The target was an HTH domain protein from Bacillota, with the sequence: MEKHRRNIGEVSGIEQQIELNDTQKKIIKLLLEDNQLSAIKLADRIGIASRNIESNIKKLKELGILIRHGSPKNGYWEVTLTY

The starting binder was a nanobody (VHH) of 123 residues: DVQLVESGGGLVQPGGSLRLSCAASGFDFIFKSMGWFRQAPGKEREFIGAIDLGDGRTFYAISEKGRFTISRDNSKNTLYLQMNSLRPEDTAVYYCAKLLGTRGGYRVVIGYWGQGTLVTVSS

Residues are numbered sequentially along each chain, not by an antibody scheme. All structures and effects on binding were computed, so they are plausible estimates rather than measurements.

At the site, binder CDR3 residues V108 and I110 formed backbone hydrogen bonds with target Q16, I18 and L20, while binder L100 and V109 reached nearby hydrophobic side chains. CDR1 lay against the target helix bearing K25, I28, K29 and L32. Each design below was made from the parent sequence, meaning the best one so far, and compared with it.

Our model estimated that R107I/V108D greatly diminished binding. Binder R107 had touched target Q16, I18 and L63, and V108 had paired with the target strand. The variant could not be placed reliably, so its contacts were unknown, although aspartate generally suits strands poorly.

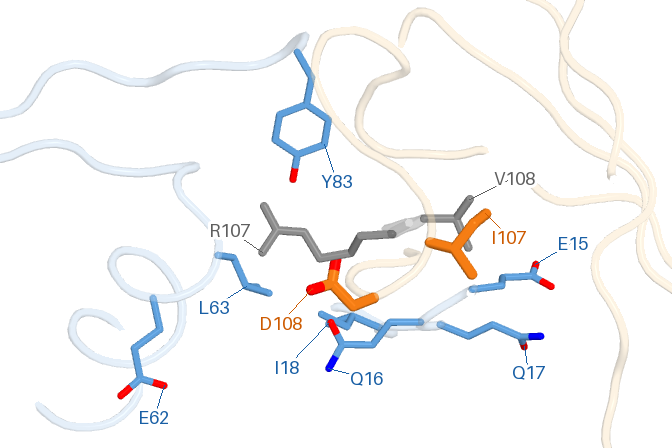
R107I/V108D overlaid on the parent pose near target E15–I18, E62, L63 and Y83, with old side chains gray, new ones orange and target residues blue. Only one of the repeated predictions is pictured each time, with dashes for its possible hydrogen bonds; the discussion ignores those that don't recur across predictions.

Against the parent sequence, F29S/L99V was predicted to bind tighter, and both mutations were kept. Binder F29 had rested on target L32, whereas serine only grazed K29; position 99 made no lasting contact either way. Binder G101 and R103 gained backbone hydrogen bonds to target T82 and T80, suggesting that CDR3 had settled better against the target's tail.

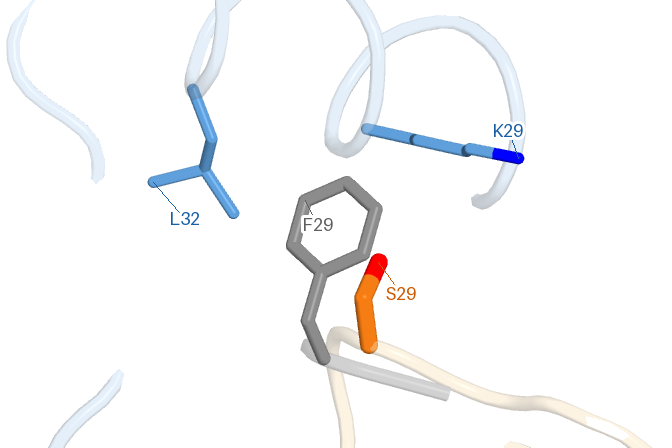
F29S beside target K29 and L32.

In this model, F59N/Y106N appeared to leave the binder worse at binding. Position 59 remained marginal, and N106 kept the backbone bonds to target E15 and Q16. The cost may have been indirect: despite new polar contacts elsewhere, binder I30 and F31 lost their packing against target I28 and K25.

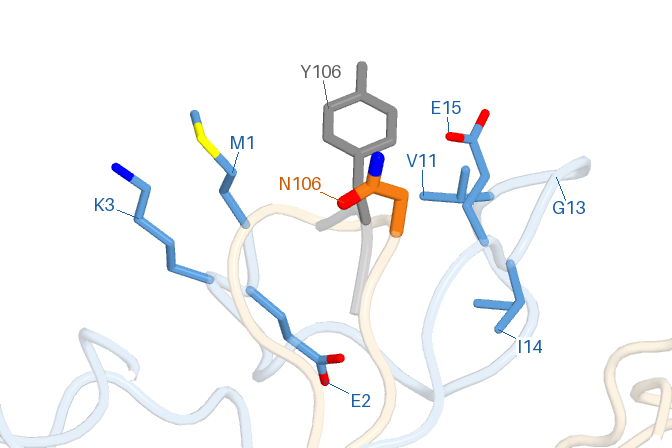
Y106N near target M1–K3, V11 and G13–E15.

The model estimated that L100S/G111D sharply reduced binding. Binder L100 had lain against target L81 and Y83, and the G111 backbone had bonded to target K25. No dependable pose emerged; lost hydrophobic surface and crowding at the glycine were both possible causes.

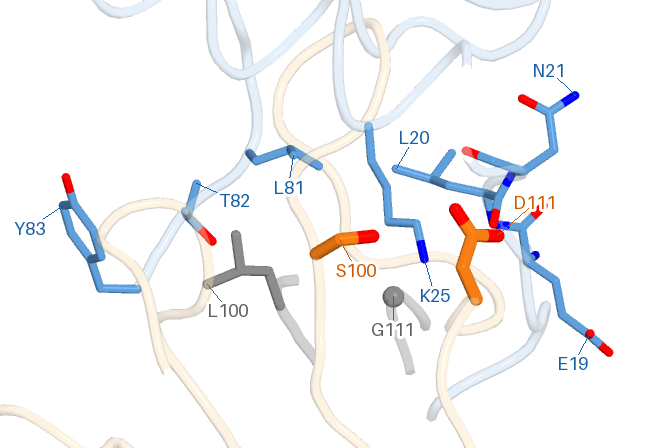
L100S/G111D overlaid on the parent pose near target E19–N21, K25 and L81–Y83.

The K32I/Y112E variant was predicted to bind much more weakly than the parent sequence. Binder position 112 exchanged packing against target K25 for a salt bridge, while position 32 nearly lost touch with target Y83. The new charge pair apparently could not repay the lost contacts.

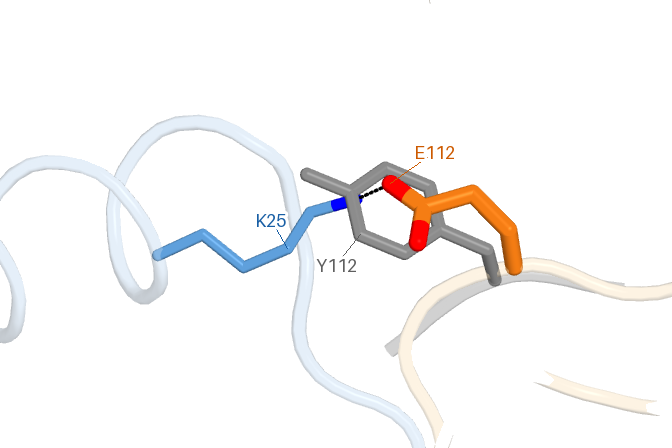
Y112E beside target K25.

In the model, R107V/V108Y left a far poorer binder. V107 still touched target Q16 and I18 but lacked arginine's hydrogen bond to the target L63 backbone. Y108 retained strand pairing but lost valine's packing against target I14 and Q17, suggesting that backbone pairing alone was insufficient.

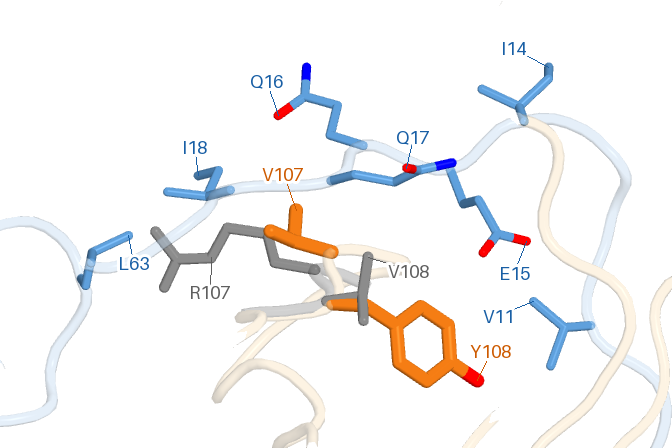
R107V/V108Y among target V11, I14–I18 and L63.

Our model estimated that S33G/Y106L greatly boosted binding, and this design became the parent sequence. L106 preserved the backbone bonds to target E15 and Q16 and added packing against E15, while position 33 still only brushed target Y83. Binder I30 and K32 also reached target L81, and K32 met T82. Either mutation could have encouraged this fit.

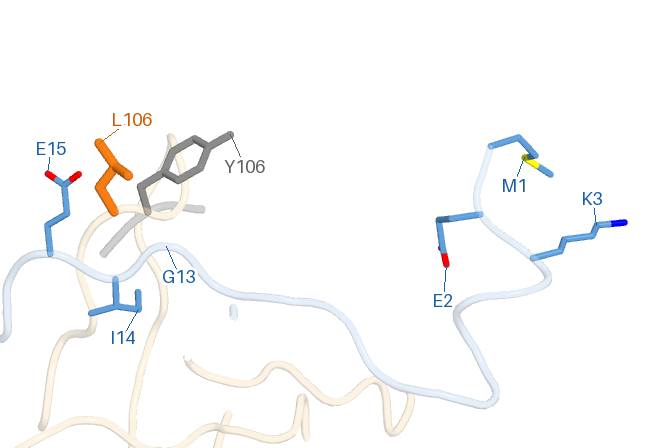
Y106L near target M1–K3 and G13–E15.

Compared with this new parent, T58Q/I110N was predicted to bind far more weakly. Binder T58 had made a backbone bond to target E10, while I110 had paired with target I18 and L20 and packed against Q17 and E19. The variant's placement was uncertain, but polar asparagine plausibly supported the strand less well.

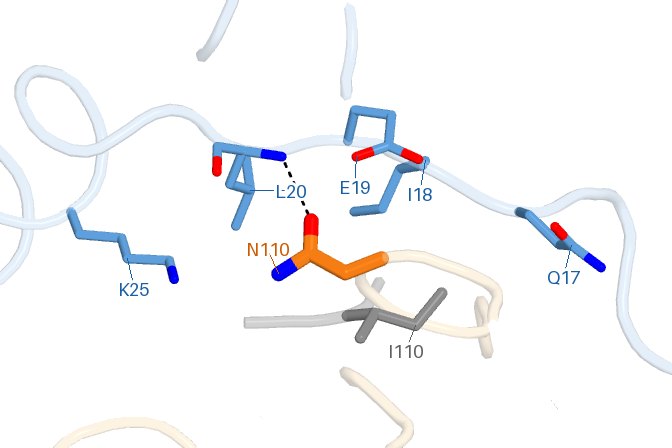
I110N near target Q17–L20 and K25.

R57S/R107K appeared to make the modelled binder much worse. Serine removed the salt bridge between binder R57 and target E10, whereas K107 maintained contact with target Q16. The missing charge pair offered the simplest explanation, though the mutations were not tested separately.

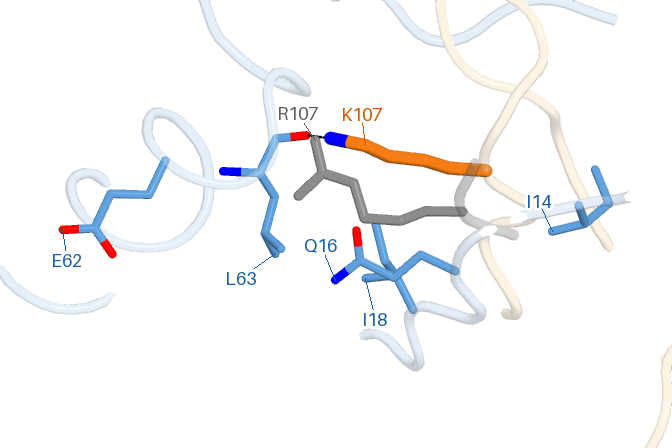
R107K near target I14, Q16, I18, E62 and L63.

By the model's estimate, A50V/V109T weakened binding substantially. Binder position 50 still met target Y83, but T109 held only target L20, where valine had also reached L63. A hydroxyl may have suited this hydrophobic patch poorly. Binder T58 also lost its backbone bond to target E10.

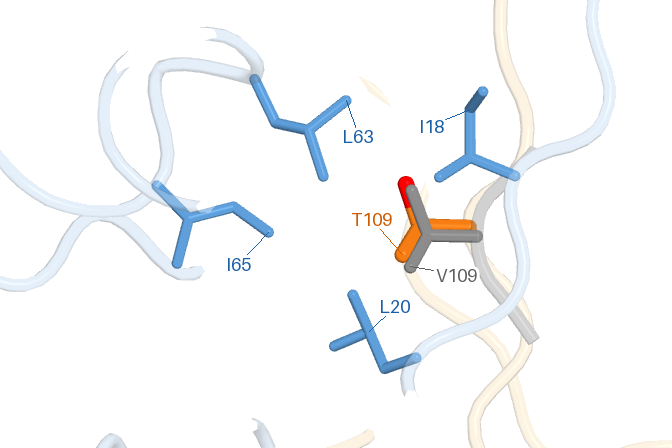
V109T among target I18, L20, L63 and I65.

Set against the parent sequence, I30Y/V108N had much lower predicted affinity. Y30 kept target I28 and L81 but exchanged K25 for L32. N108, like tyrosine before it, preserved strand pairing without packing against target I14 and Q17, again suggesting a role for valine's side chain.

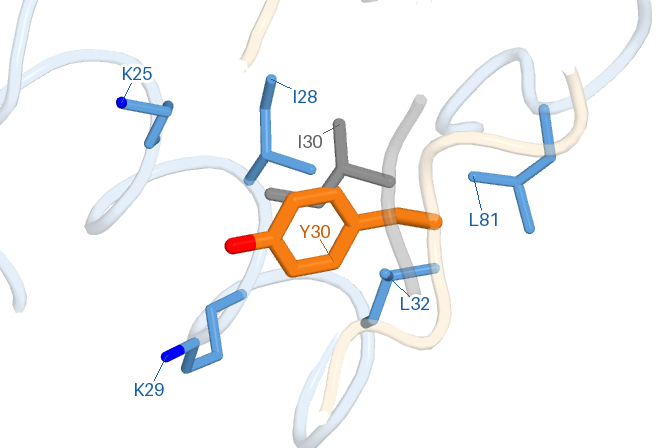
I30Y among target K25, I28, K29, L32 and L81.

In this model, I30G/R107D left the binder far less able to bind. Glycine gave up isoleucine's contacts with target K25, I28 and L81. D107 added a hydrogen bond to the target Q16 backbone, but the pose shifted and binder R57 and T58 lost their bonds to target E10, losses that probably outweighed the gain.

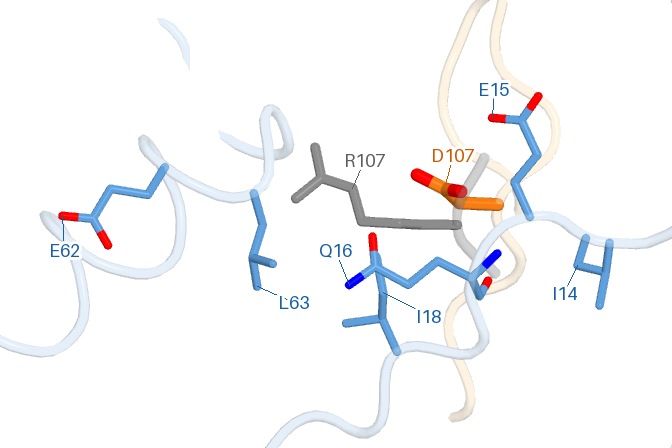
R107D near target I14–Q16, I18, E62 and L63.

Our model estimated that V99A/I110V strongly diminished binding. Binder V99 had by now come to rest against target Y83, and alanine lost that contact. V110 kept the backbone bonds but no longer packed against target Q17 and E19. Both side chains seemed too short for their places.

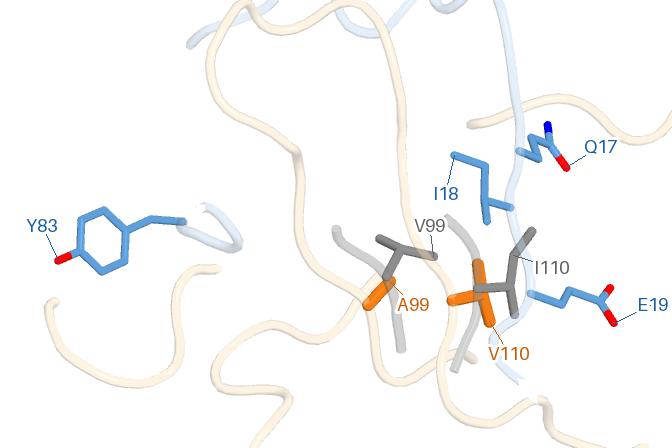
V99A/I110V near target Q17–E19 and Y83.

Relative to the parent sequence, S29Y/K32L was expected to bind much less tightly. Y29 restored an aromatic contact with target L32, but leucine at binder position 32 lost lysine's contacts with target L81 and T82. Binder A50 and F59 also parted from target Y83, so the tail may have been held less favorably despite new CDR3 contacts.

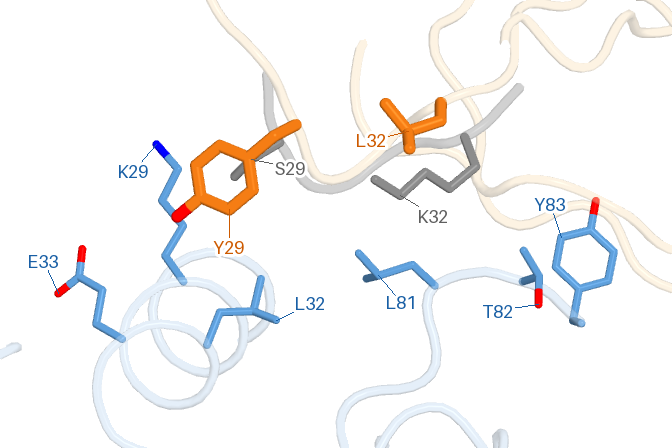
S29Y/K32L near target K29, L32, E33 and L81–Y83.

With A50I/T58Q, the binder appeared far worse in the model. I50 still touched target Y83, but the backbone bonding of position 58 moved from target E10 to N7 and G9. Binder R57 and Y60 lost their bonds to E10 too, suggesting a less favorable alignment of CDR2.

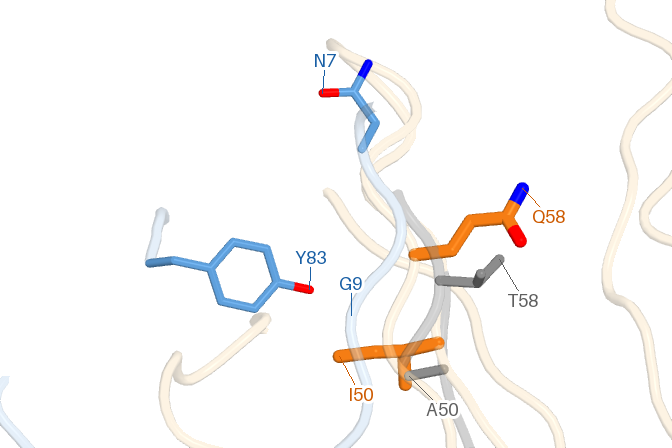
A50I/T58Q near target N7, G9 and Y83.

The calculation indicated that L100P/R107A greatly reduced binding. Binder L100 had contacted target L81, and R107 had contacted target Q16. No trustworthy pose was available to explain the result, although proline's restricted backbone could have distorted CDR3.

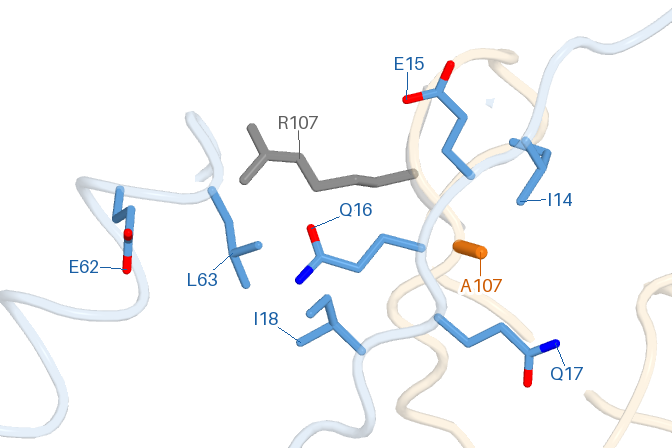
R107A overlaid on the parent pose near target I14–I18, E62 and L63.

The V99Y/G105D variant was predicted to bind far more weakly than its parent. Y99 only skimmed target Y83, where valine had packed, and position 105 stayed peripheral. The binder shifted, with I30 and K32 losing target L81, perhaps to accommodate one or both larger side chains.

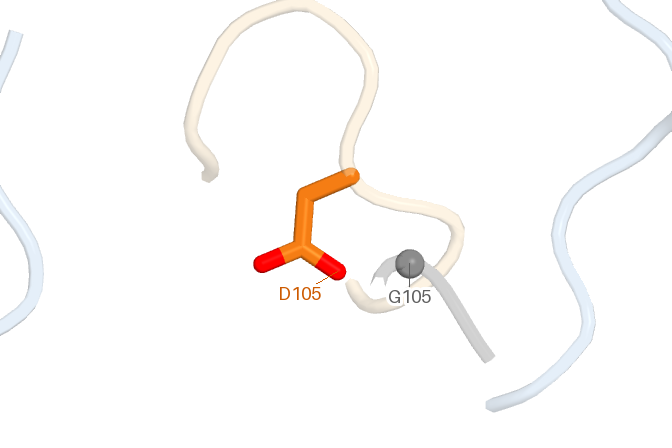
G105D, with no target residue close enough to be drawn.

In this model, F59I/R107Y appeared to leave the binder worse at binding. I59 retained contacts with target E10 and Y83, while Y107 touched target I18 and L63 as well as Q16. These contacts did not explain the decline.

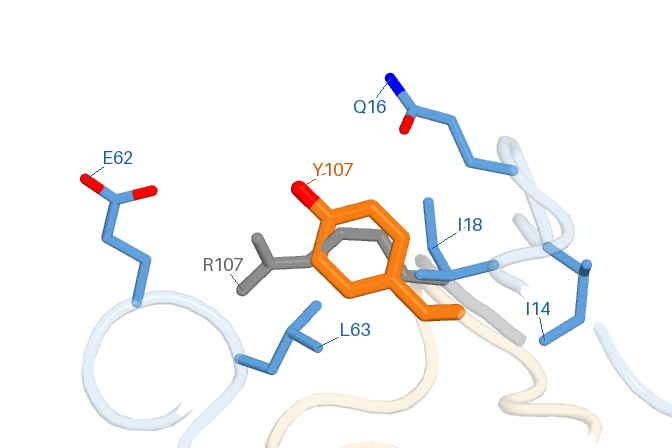
R107Y near target I14, Q16, I18, E62 and L63.

The best design carried F29S/S33G/L99V/Y106L, had a confidently modelled interface, and was predicted to bind far better than the start: DVQLVESGGGLVQPGGSLRLSCAASGFDSIFKGMGWFRQAPGKEREFIGAIDLGDGRTFYAISEKGRFTISRDNSKNTLYLQMNSLRPEDTAVYYCAKVLGTRGGLRVVIGYWGQGTLVTVSS

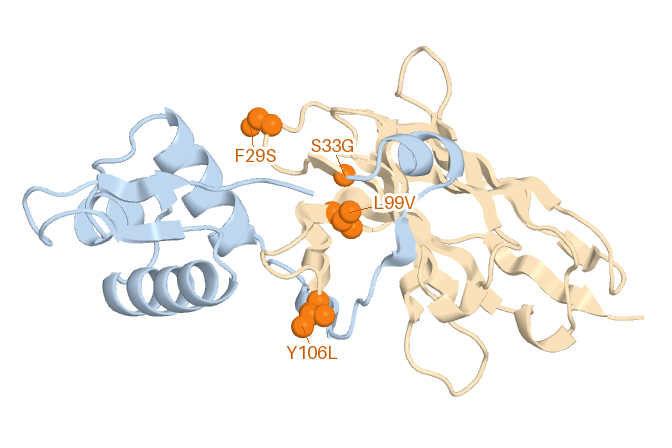
The final complex, with the target pale blue, the binder pale orange and side chains that differ from the start as orange spheres.

For this target, the predictions favored a CDR3 strand paired with target E15 through L20 and furnished with well-fitted aliphatic side chains. Binder L106 lay against target E15, V108 against I14 and Q17, V109 against L20 and L63, and I110 against Q17 and E19. Because mutations came in pairs, the preference at any single position remained an inference.

Around that strand, the favored binder met the target helix with hydrophobic I30 and aromatic F31 and Y112. It held the target's L81–Y83 tail with K32, A50, V99, L100 and the G101 backbone, and engaged target E10 through positively charged R57 and the backbones of T58 and Y60. It had small residues at 29 and 33 and retained R107 and G111. The predictions argued against polar substitutions at binder positions 108 to 110, against shrinking I30, V99 or I110, and against adding bulk at 50, 99 or 108, even where the backbone pairing survived.